The target, a RidA family protein from Novosphingobium: MSKVQRFYSDSLPYPRGHYSHASIAGGLMFVSGQLPFDREGKPVGPGFVEQTEAVLANLMTVIESAGATREDIVKVTVFIAGIEHWPEFDKVYAATMGDVRPARSVVPVPELHYGFLVELEAVVAVPG

The starting binder, a nanobody: EVQLVESGGGLVQAGGSLRLSCVASGISSNLDAMAWYRQPPGNERDWVATILDDGITAADSVKGRFTVSRDNAKNTLYLQMNSLEPEDTATYYCWDLKNNIWGQGTLVTVSS

Here is the predicted structure of the unmutated complex.
């Protein structure tokens, strides 16, 4: 019996779309794309820095809900609405990750849902 | 280019009701991600509610009293405010998330 576990954090709003906060299989947790909503569902913005802080905080909430830490992050994939935001993203991201250096892609896109400037997803190790 | 104009503010007695309108104009205004904020006198703007193409969220302080709706044919966002209290006194703004555009605001004063 092969299993994919659907994972939900009690610390974030239940997803409004057809997805889970994360999926777990094979010792890895695949965290869904995080948008800059706070835990009340308030849109964070309009600034790029505050949105980046919000998506990183949401990621940490999902990770911690699963009993993992930023040390367990394998890869982060980041979508930014405009390459001009890359330097600010990098500064906020580095401050959040500290000495942890996960695999990373930062990809500029034409736009993100609701007009947000940043979205990110992650793969996280979740050992038993 | 999106432009937002709020209206419907005014003086109302505590316990009363008021309906605010936010009329959007411009080629990219389709009201699929809009929010209401309010700024009480001498304070920062506070989030009130958000209407998205797939749902509505609202601050706990206004749940059950305030309702957000929209009429896409008129490009208008509404805020129905019931059971008003003096603490609801504020300038109310609509915000277009996608275009990052604010309206000029409409003042609501709730007297006791």
């Amino acid at each position: 019996m092969s299993k994919v576990q659907r994972f939900y954090s009690d610390s974030l709003p239940y997803p409004r779309g057809h997805y889970s906060h994360a999926s777990i299989a094979g010792g890895l947790m695949f965290v869904s794309g995080q948008l800059p909503f706070d835990r009340e569902g308030k849109p964070v913005g309009p600034g790029f820095v505050e949105q980046t802080e919000a998506v990183l905080a949401n990621l940490m909430t999902v990770i911690e809900s699963a009993g993992a830490t930023r040390e367990d992050i394998v890869k982060v994939t980041v979508f930014i609405a405009g390459i001009e935001h890359w330097p600010e993203f990098d500064k906020v991201y580095a401050a959040t990750m500290g000495d942890v250096r996960p695999a990373r892609s930062v990809v500029p896109v034409p736009e993100l849902h609701y007009g947000f400037l940043v979205e990110l997803e992650a793969v996280v190790a979740v050992p038993g | 280019e999106v432009q937002l104009v709020e209206s419907g503010g005014g003086l109302v007695q505590a316990g009363g009701s008021l309906r605010l309108s936010c009329v959007a104009s411009g080629i990219s205004s389709n009201l699929d991600a809009m929010a209401w904020y309010r700024q009480p006198p001498g304070n920062e703007r506070d989030w009130v509610a958000t209407i998205l193409d797939d749902g509505i969220t609202a601050a706990d302080s206004v749940k059950g009293r305030f309702t957000v709706s929209r009429d896409n044919a008129k490009n208008t966002l509404y805020l129905q405010m019931n059971s008003l209290e003096p603490e609801d006194t504020a300038t109310y703004y609509c915000w277009d998330l996608k275009n990052n555009i604010w309206g000029q605001g409409t003042l609501v004063t709730v007297s006791s």

The site consists mostly of target loops. One stretch, from Phe37 to Pro46, meets the binder's Trp47, Thr50, Leu52, Thr57, Trp95, Leu97 and Asn100. Another, from Glu111 to Phe116, presents Tyr114 to the binder's Ala33, Leu52 and Asp54. Salt bridges join binder Asp54 to target Arg16 and binder Lys98 to target Glu111. Numbering is sequential along each chain and follows no antibody scheme. All structures and binding effects here come from computation, not measurement.

## Mutant 1: L97Y

Would L97Y leave the nanobody binding any differently from the starting design? Yes, it is predicted to bind more weakly.

Leu97, in CDR3, rests against target Pro43. With tyrosine there, the complex cannot be modelled reliably, so the new contacts are unknown. A rigid aromatic ring may be too bulky for the space. Leucine stays.

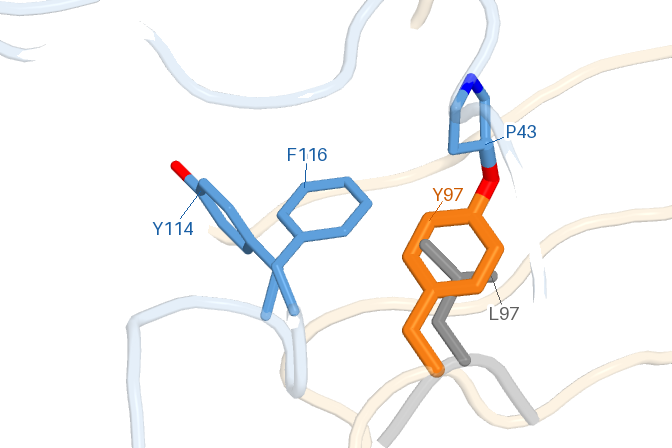
L97Y beside target Pro43, Tyr114 and Phe116, with the old side chain in gray, the new one in orange and target residues in blue. Throughout, dashed lines are the polar contacts of just the one model drawn; the text goes by what most predictions agree on, which may be fewer bonds.

## Mutant 2: T50L

What is the verdict on T50L? It is predicted to be detrimental.

Thr50, in CDR2, also touches target Pro43. The leucine mutant yields no trustworthy structure, though one plausible reading is that the longer side chain crowds the proline. The starting design stands.

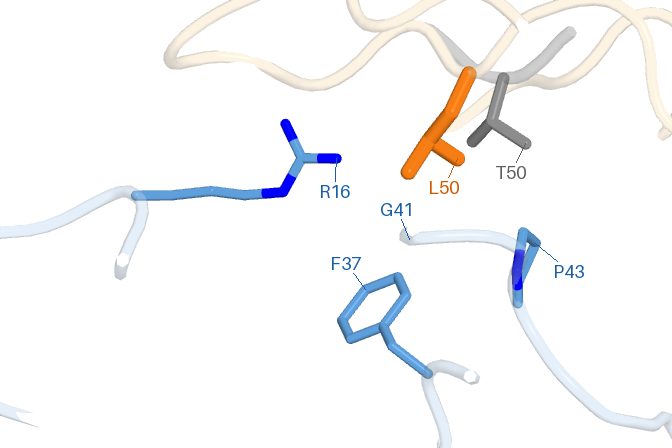
T50L with target Arg16, Phe37, Gly41 and Pro43.

## Mutant 3: L52T and L97M

How would you characterise the outcome of L52T with L97M? Predicted binding improves.

In CDR2, Thr52 keeps leucine's contact with target Tyr114 but gives up Phe37. In CDR3, Met97 retains target Pro43 and also reaches Phe37 and Phe116. Flexible, unbranched methionine may fit among these rings better than leucine, but neither substitution is tested alone, so neither can take the credit. Both are carried forward.

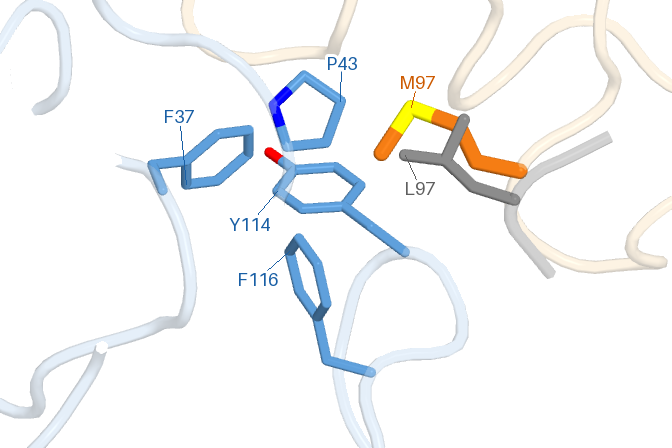
L97M with target Phe37, Pro43, Tyr114 and Phe116.

## Mutant 4: L31Y

Suppose L31Y were introduced: what would happen to binding? The prediction is for little change.

Neither leucine nor tyrosine at this CDR1 position makes lasting contact with the target. Binder Asp53 gains a hydrogen bond to target Tyr114, without evident benefit. Leu31 is retained.

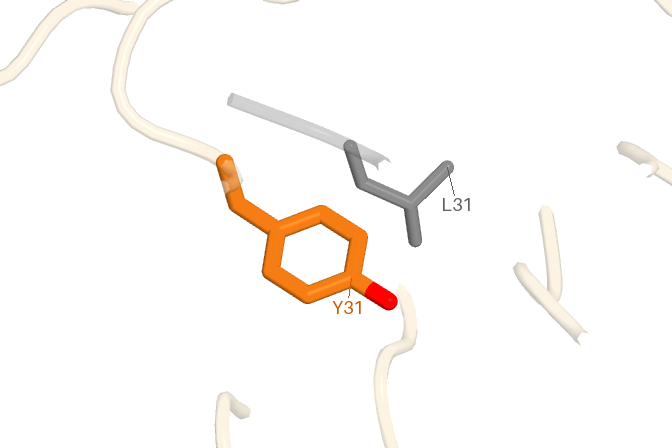
L31Y, with no target residue close enough to be drawn.

## Mutant 5: T57L and M97I

Does the mutant with T57L and M97I lose or gain affinity relative to the best design so far? It loses predicted affinity.

In CDR2, Leu57 still touches target Gly41 and adds Pro13, but lacks the hydroxyl with which threonine bonds to the Gly41 backbone. Ile97 keeps target Pro43 and Phe116 while losing Phe37. Elsewhere, binder Thr50 picks up a bond to the Gly41 backbone, Thr52 meets Phe37 and Asp54 meets Arg16, while binder Trp47 leaves Pro43. The losses seem to outweigh the gains, though the two substitutions cannot be judged separately. Neither is kept.

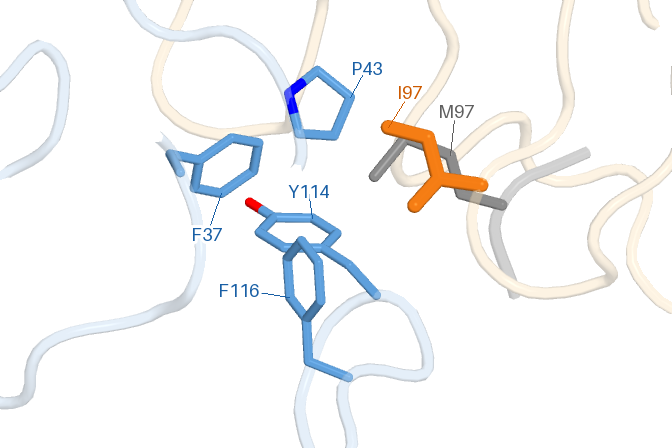
M97I with target Phe37, Pro43, Tyr114 and Phe116.

## Mutant 6: I56R

Would I56R change how strongly the binder holds the target? No, predicted binding is essentially the same.

Ile56, in CDR2, only grazes target Arg16, as does its replacement. The position is probably too peripheral for the added positive charge to matter. Isoleucine stays.

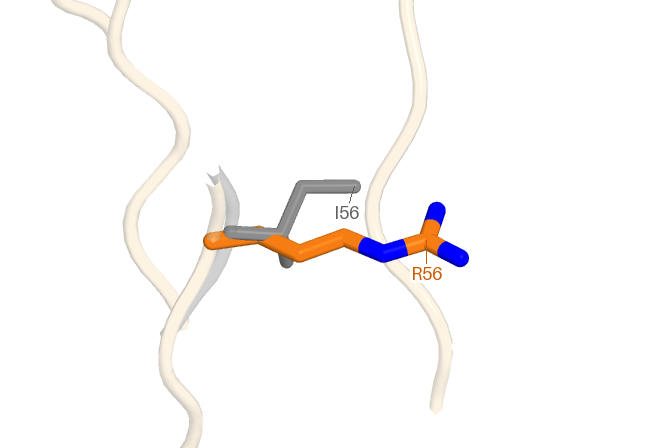
I56R, with no target residue near enough to show.

## Mutant 7: D32I

What is the verdict on D32I? Its computed effect is neutral.

Asp32, in CDR1, lies at the fringe of target Tyr114, whereas isoleucine settles against it. A nonpolar side chain generally suits an aromatic neighbour, so the contacts do not explain the lack of gain. The substitution is not adopted.

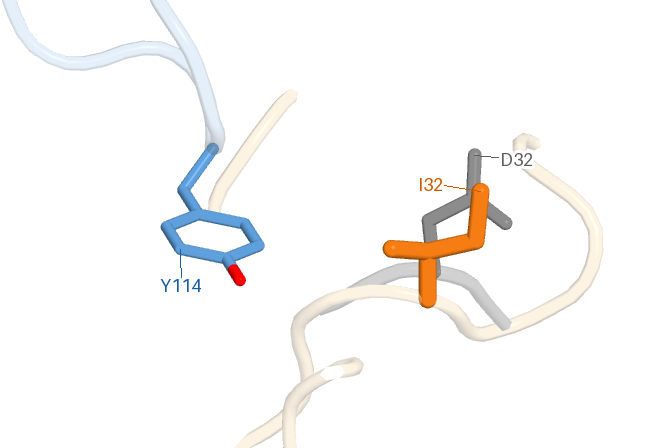
D32I beside target Tyr114.

## Mutant 8: S28T

How would you describe the outcome of S28T? Predicted binding is unchanged.

Neither residue at this CDR1 position steadily engages the target, so threonine's extra methyl group presumably has nothing to act on. Ser28 remains.

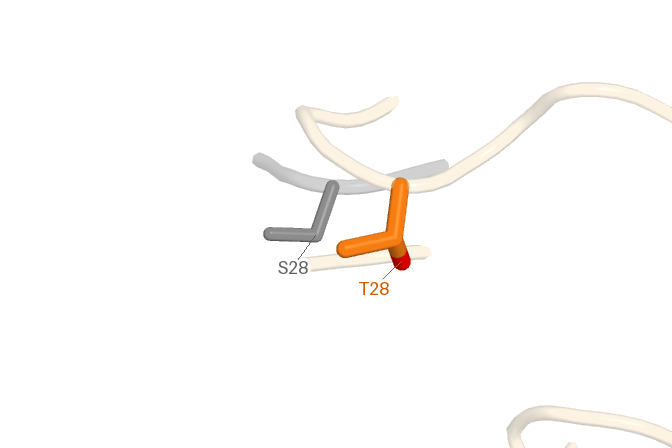
S28T, with no target residue within drawing range.

## Mutant 9: K98E

Suppose the binder carried K98E: what would follow? Modelled binding would hardly change.

Reversing this CDR3 charge removes the salt bridge to target Glu111. Glu98 instead lies against target Tyr114, and binder Asp54 gains contact with target Arg16. These contacts may compensate, or the bridge may be worth little, as is common for ion pairs exposed to water. Lys98 is kept.

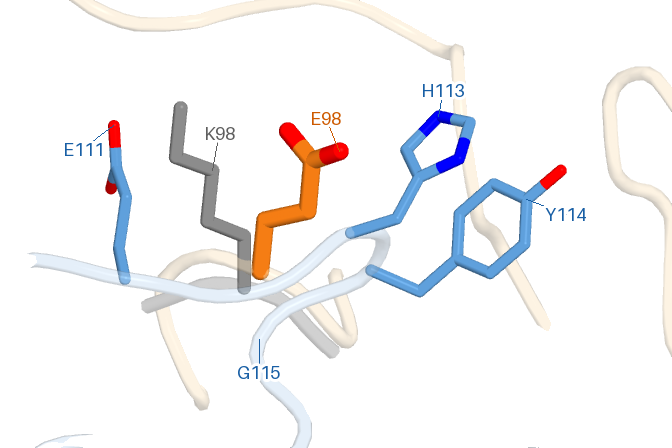
K98E with target Glu111, His113, Tyr114 and Gly115.

## Mutant 10: T50Y and D54Y

Does combining T50Y with D54Y lose or gain affinity? It is predicted to lose a great deal.

In the best design so far, Thr50 touches target Pro43 and Asp54 hydrogen-bonds to target Tyr114. With both CDR2 residues replaced, no dependable binding arrangement emerges. Crowding at position 50 would agree with T50L, but losing the aspartate could also contribute. Both substitutions are dropped.

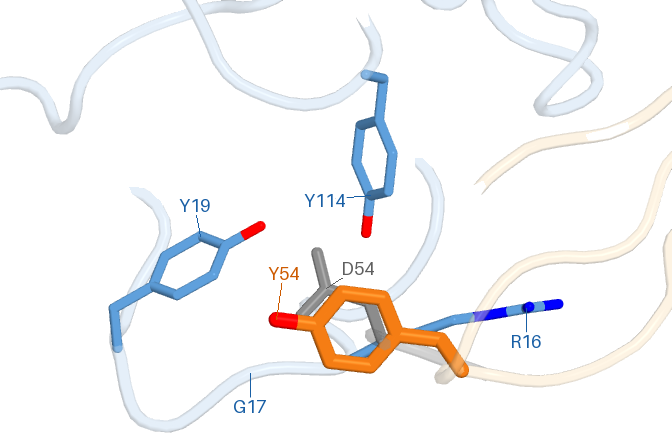
D54Y with target Arg16, Gly17, Tyr19 and Tyr114.

## Mutant 11: T50S

Would T50S leave the binder binding any differently from the best design so far? Yes, more weakly, according to the prediction.

Serine touches target Pro43 just as threonine does, so the contacts leave the loss unexplained. Possibly, removing the methyl group while keeping the hydroxyl offers too polar a surface to the proline ring. Thr50 stays.

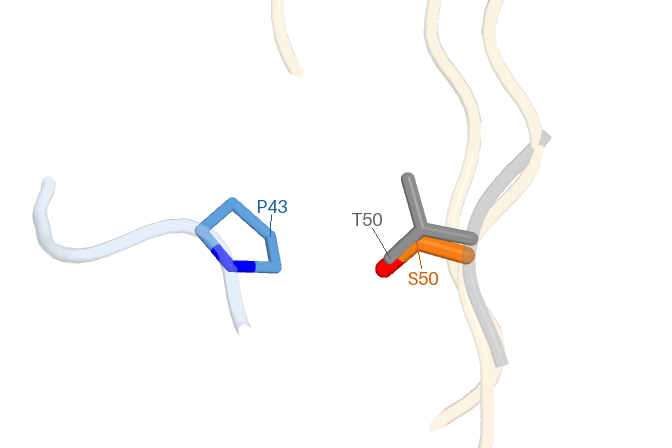
T50S beside target Pro43.

## Mutant 12: S29G and I56T

What is the verdict on S29G with I56T? The pair is predicted to be neutral.

Position 29, in CDR1, has no persistent target contact as serine or glycine. Thr56, like isoleucine, only brushes target Arg16. Both positions seem marginal to the interface, and neither substitution is carried forward.

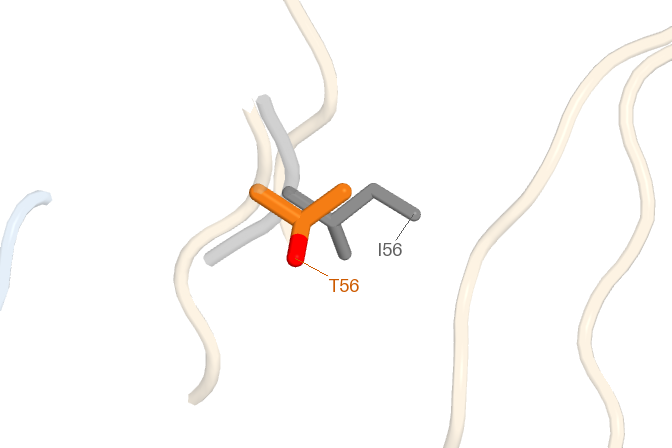
I56T, with no target residue close enough to appear.

## Mutant 13: A33V

How would you characterise the outcome of A33V? Predicted binding improves.

Ala33, in CDR1, touches only target Tyr114. Valine also reaches Phe37 and Pro43, and its backbone hydrogen-bonds to that of Tyr114. Nearby, binder Leu31 forms its own backbone bond with Tyr114, binder Asp32 settles against the same residue, and binder Thr52 bonds to target Arg16. In exchange, binder Trp95 and Met97 lose contact with Pro43, and Met97 also leaves Phe37.

Valine's added methyl groups probably fill a nonpolar hollow between the target loops and help seat CDR1. A33V joins the best design so far.

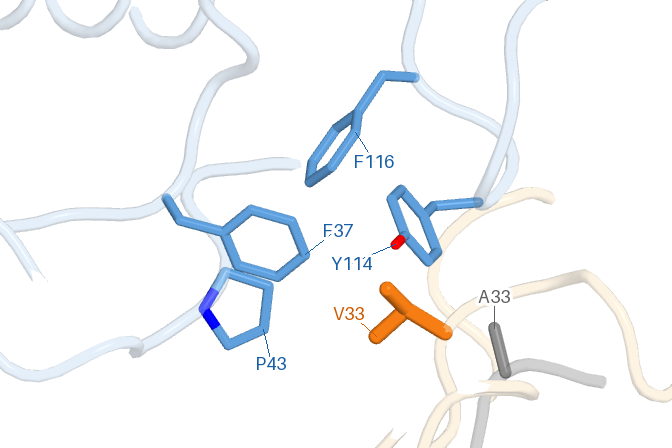
A33V with target Phe37, Pro43, Tyr114 and Phe116.

## Mutant 14: T52N

Suppose T52N were introduced: what would happen to binding? It would be expected to weaken.

Thr52 hydrogen-bonds to target Arg16 and leans on target Tyr114. Asparagine preserves only the Tyr114 contact. Its amide can form hydrogen bonds, but apparently not from the spot that threonine's hydroxyl occupies. Threonine is retained.

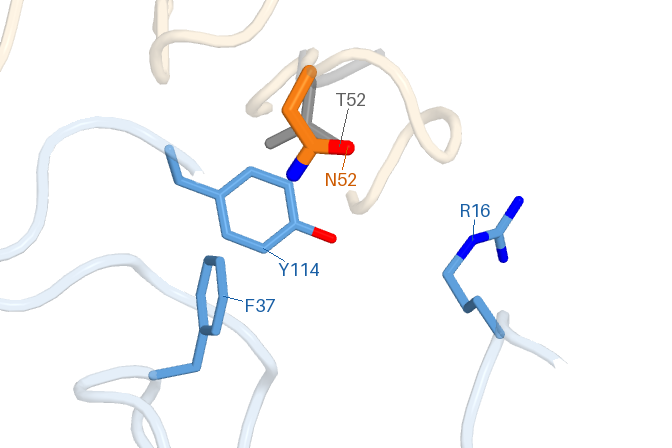
T52N with target Arg16, Phe37 and Tyr114.

## Mutant 15: T52Q

Does T52Q lose or gain affinity relative to the best design so far? Its predicted affinity falls sharply.

Glutamine replaces the threonine that links target Arg16 and Tyr114, and the resulting complex is too uncertain for its contacts to be read. A long polar side chain may be hard to accommodate here. Thr52 stays.

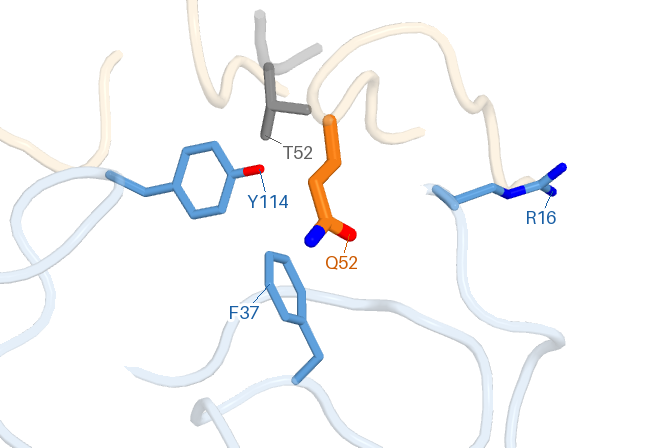
T52Q with target Arg16, Phe37 and Tyr114.

## Mutant 16: T50A

Would T50A make the binder hold the target any differently? Yes, it is predicted to bind more strongly.

Alanine keeps threonine's contact with target Pro43, so the contacts alone do not account for the gain. Since serine and leucine both fare worse than threonine, albeit in earlier designs, the position seems to prefer a side chain that is both small and nonpolar. Alanine may meet the proline without crowding it or burying a hydroxyl. T50A is carried forward.

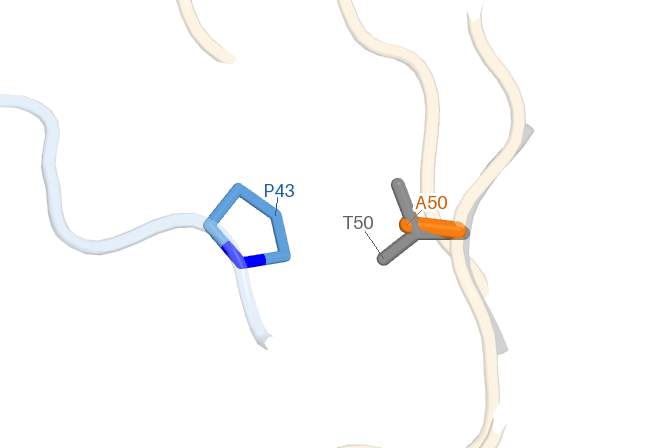
T50A beside target Pro43.

## Mutant 17: T52P and A59Y

What is the verdict on T52P with A59Y? The pair is predicted to be strongly detrimental.

Pro52 stays against target Tyr114 but loses the bond to Arg16. Also in CDR2, Ala59 only skims target Glu40, whereas Tyr59 lies against Arg16. Binder Val33 gains target Phe116, but Leu31 loses its backbone bond to Tyr114, Asp54 its packing against that residue, and Asp60 its backbone bond to Glu40. Such scattered losses suggest a shifted interface, which either substitution could cause. Neither is kept.

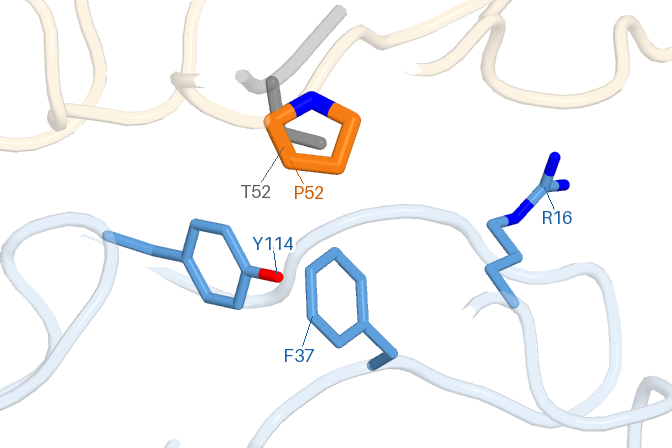
T52P with target Arg16, Phe37 and Tyr114.

## Mutant 18: L31M and V33F

How would you describe the outcome of L31M with V33F? Predicted binding is severely impaired.

Phe33 touches target His113 and Tyr114 but abandons Phe37 and Pro43, and Met31 has no stable target contact. Both positions lose their backbone bonds to Tyr114. Binder Asp32 also parts from target Tyr114 and Gly115, and Asp53 loses its packing against His113, although binder Met97 regains Pro43. Phenylalanine may be too large for valine's hollow and displace CDR1, but a role for L31M cannot be excluded. Both are dropped.

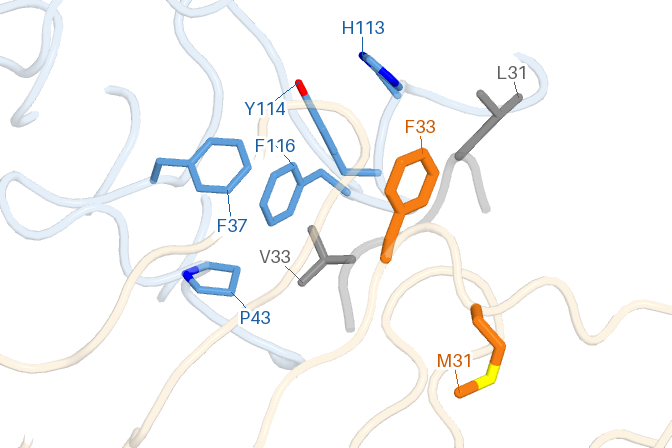
V33F and L31M with target Phe37, Pro43, His113, Tyr114 and Phe116.

## What this target wants

The best design overall is mutant 16, which carries A33V, T50A, L52T and L97M and is predicted to bind far better than the starting nanobody.

Its sequence: EVQLVESGGGLVQAGGSLRLSCVASGISSNLDVMAWYRQPPGNERDWVAAITDDGITAADSVKGRFTVSRDNAKNTLYLQMNSLEPEDTATYYCWDMKNNIWGQGTLVTVSS

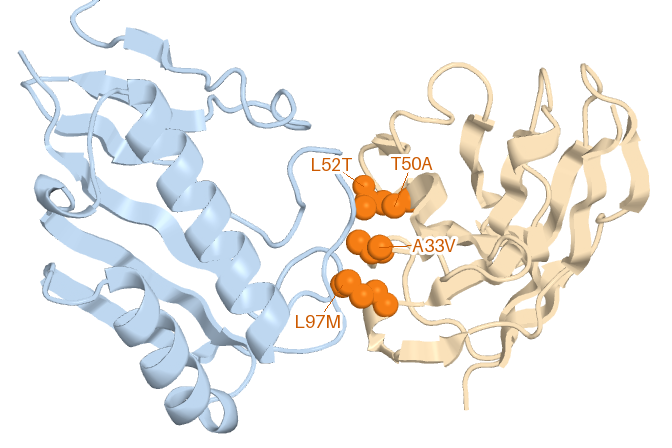
The whole final complex, with the target in pale blue, the binder in pale orange and side chains that differ from the start as orange spheres.

The predictions favor closely fitted nonpolar side chains around target Phe37, Pro43 and Tyr114. Valine at binder position 33 and alanine at 50 have the clearest support, since each is tested alone. Methionine at 97, which ends up against target Gly45, Gly115 and Phe116, is favored as part of a pair with Thr52. Binder Trp47 and Trp95 cover much of the target loop from Glu40 to Pro46, though neither is varied.

Among polar contacts, the favored design has backbone bonds from binder positions 31 and 33 to target Tyr114, and a compact threonine at 52 that bonds to target Arg16. It also retains Asp54, which engages both of those target residues, and Thr57, which bonds to target Gly41.

The predictions argue against leucine or serine at binder position 50, asparagine or glutamine at 52, and tyrosine at 97. Phenylalanine at 33, tyrosine at 50 and proline at 52 are suspect too, though each appears only in a double mutant. The substitutions tried at 28, 29, 32, 56 and 98 make little predicted difference, which suggests that fit at the centre of this site matters more than charge at its edge.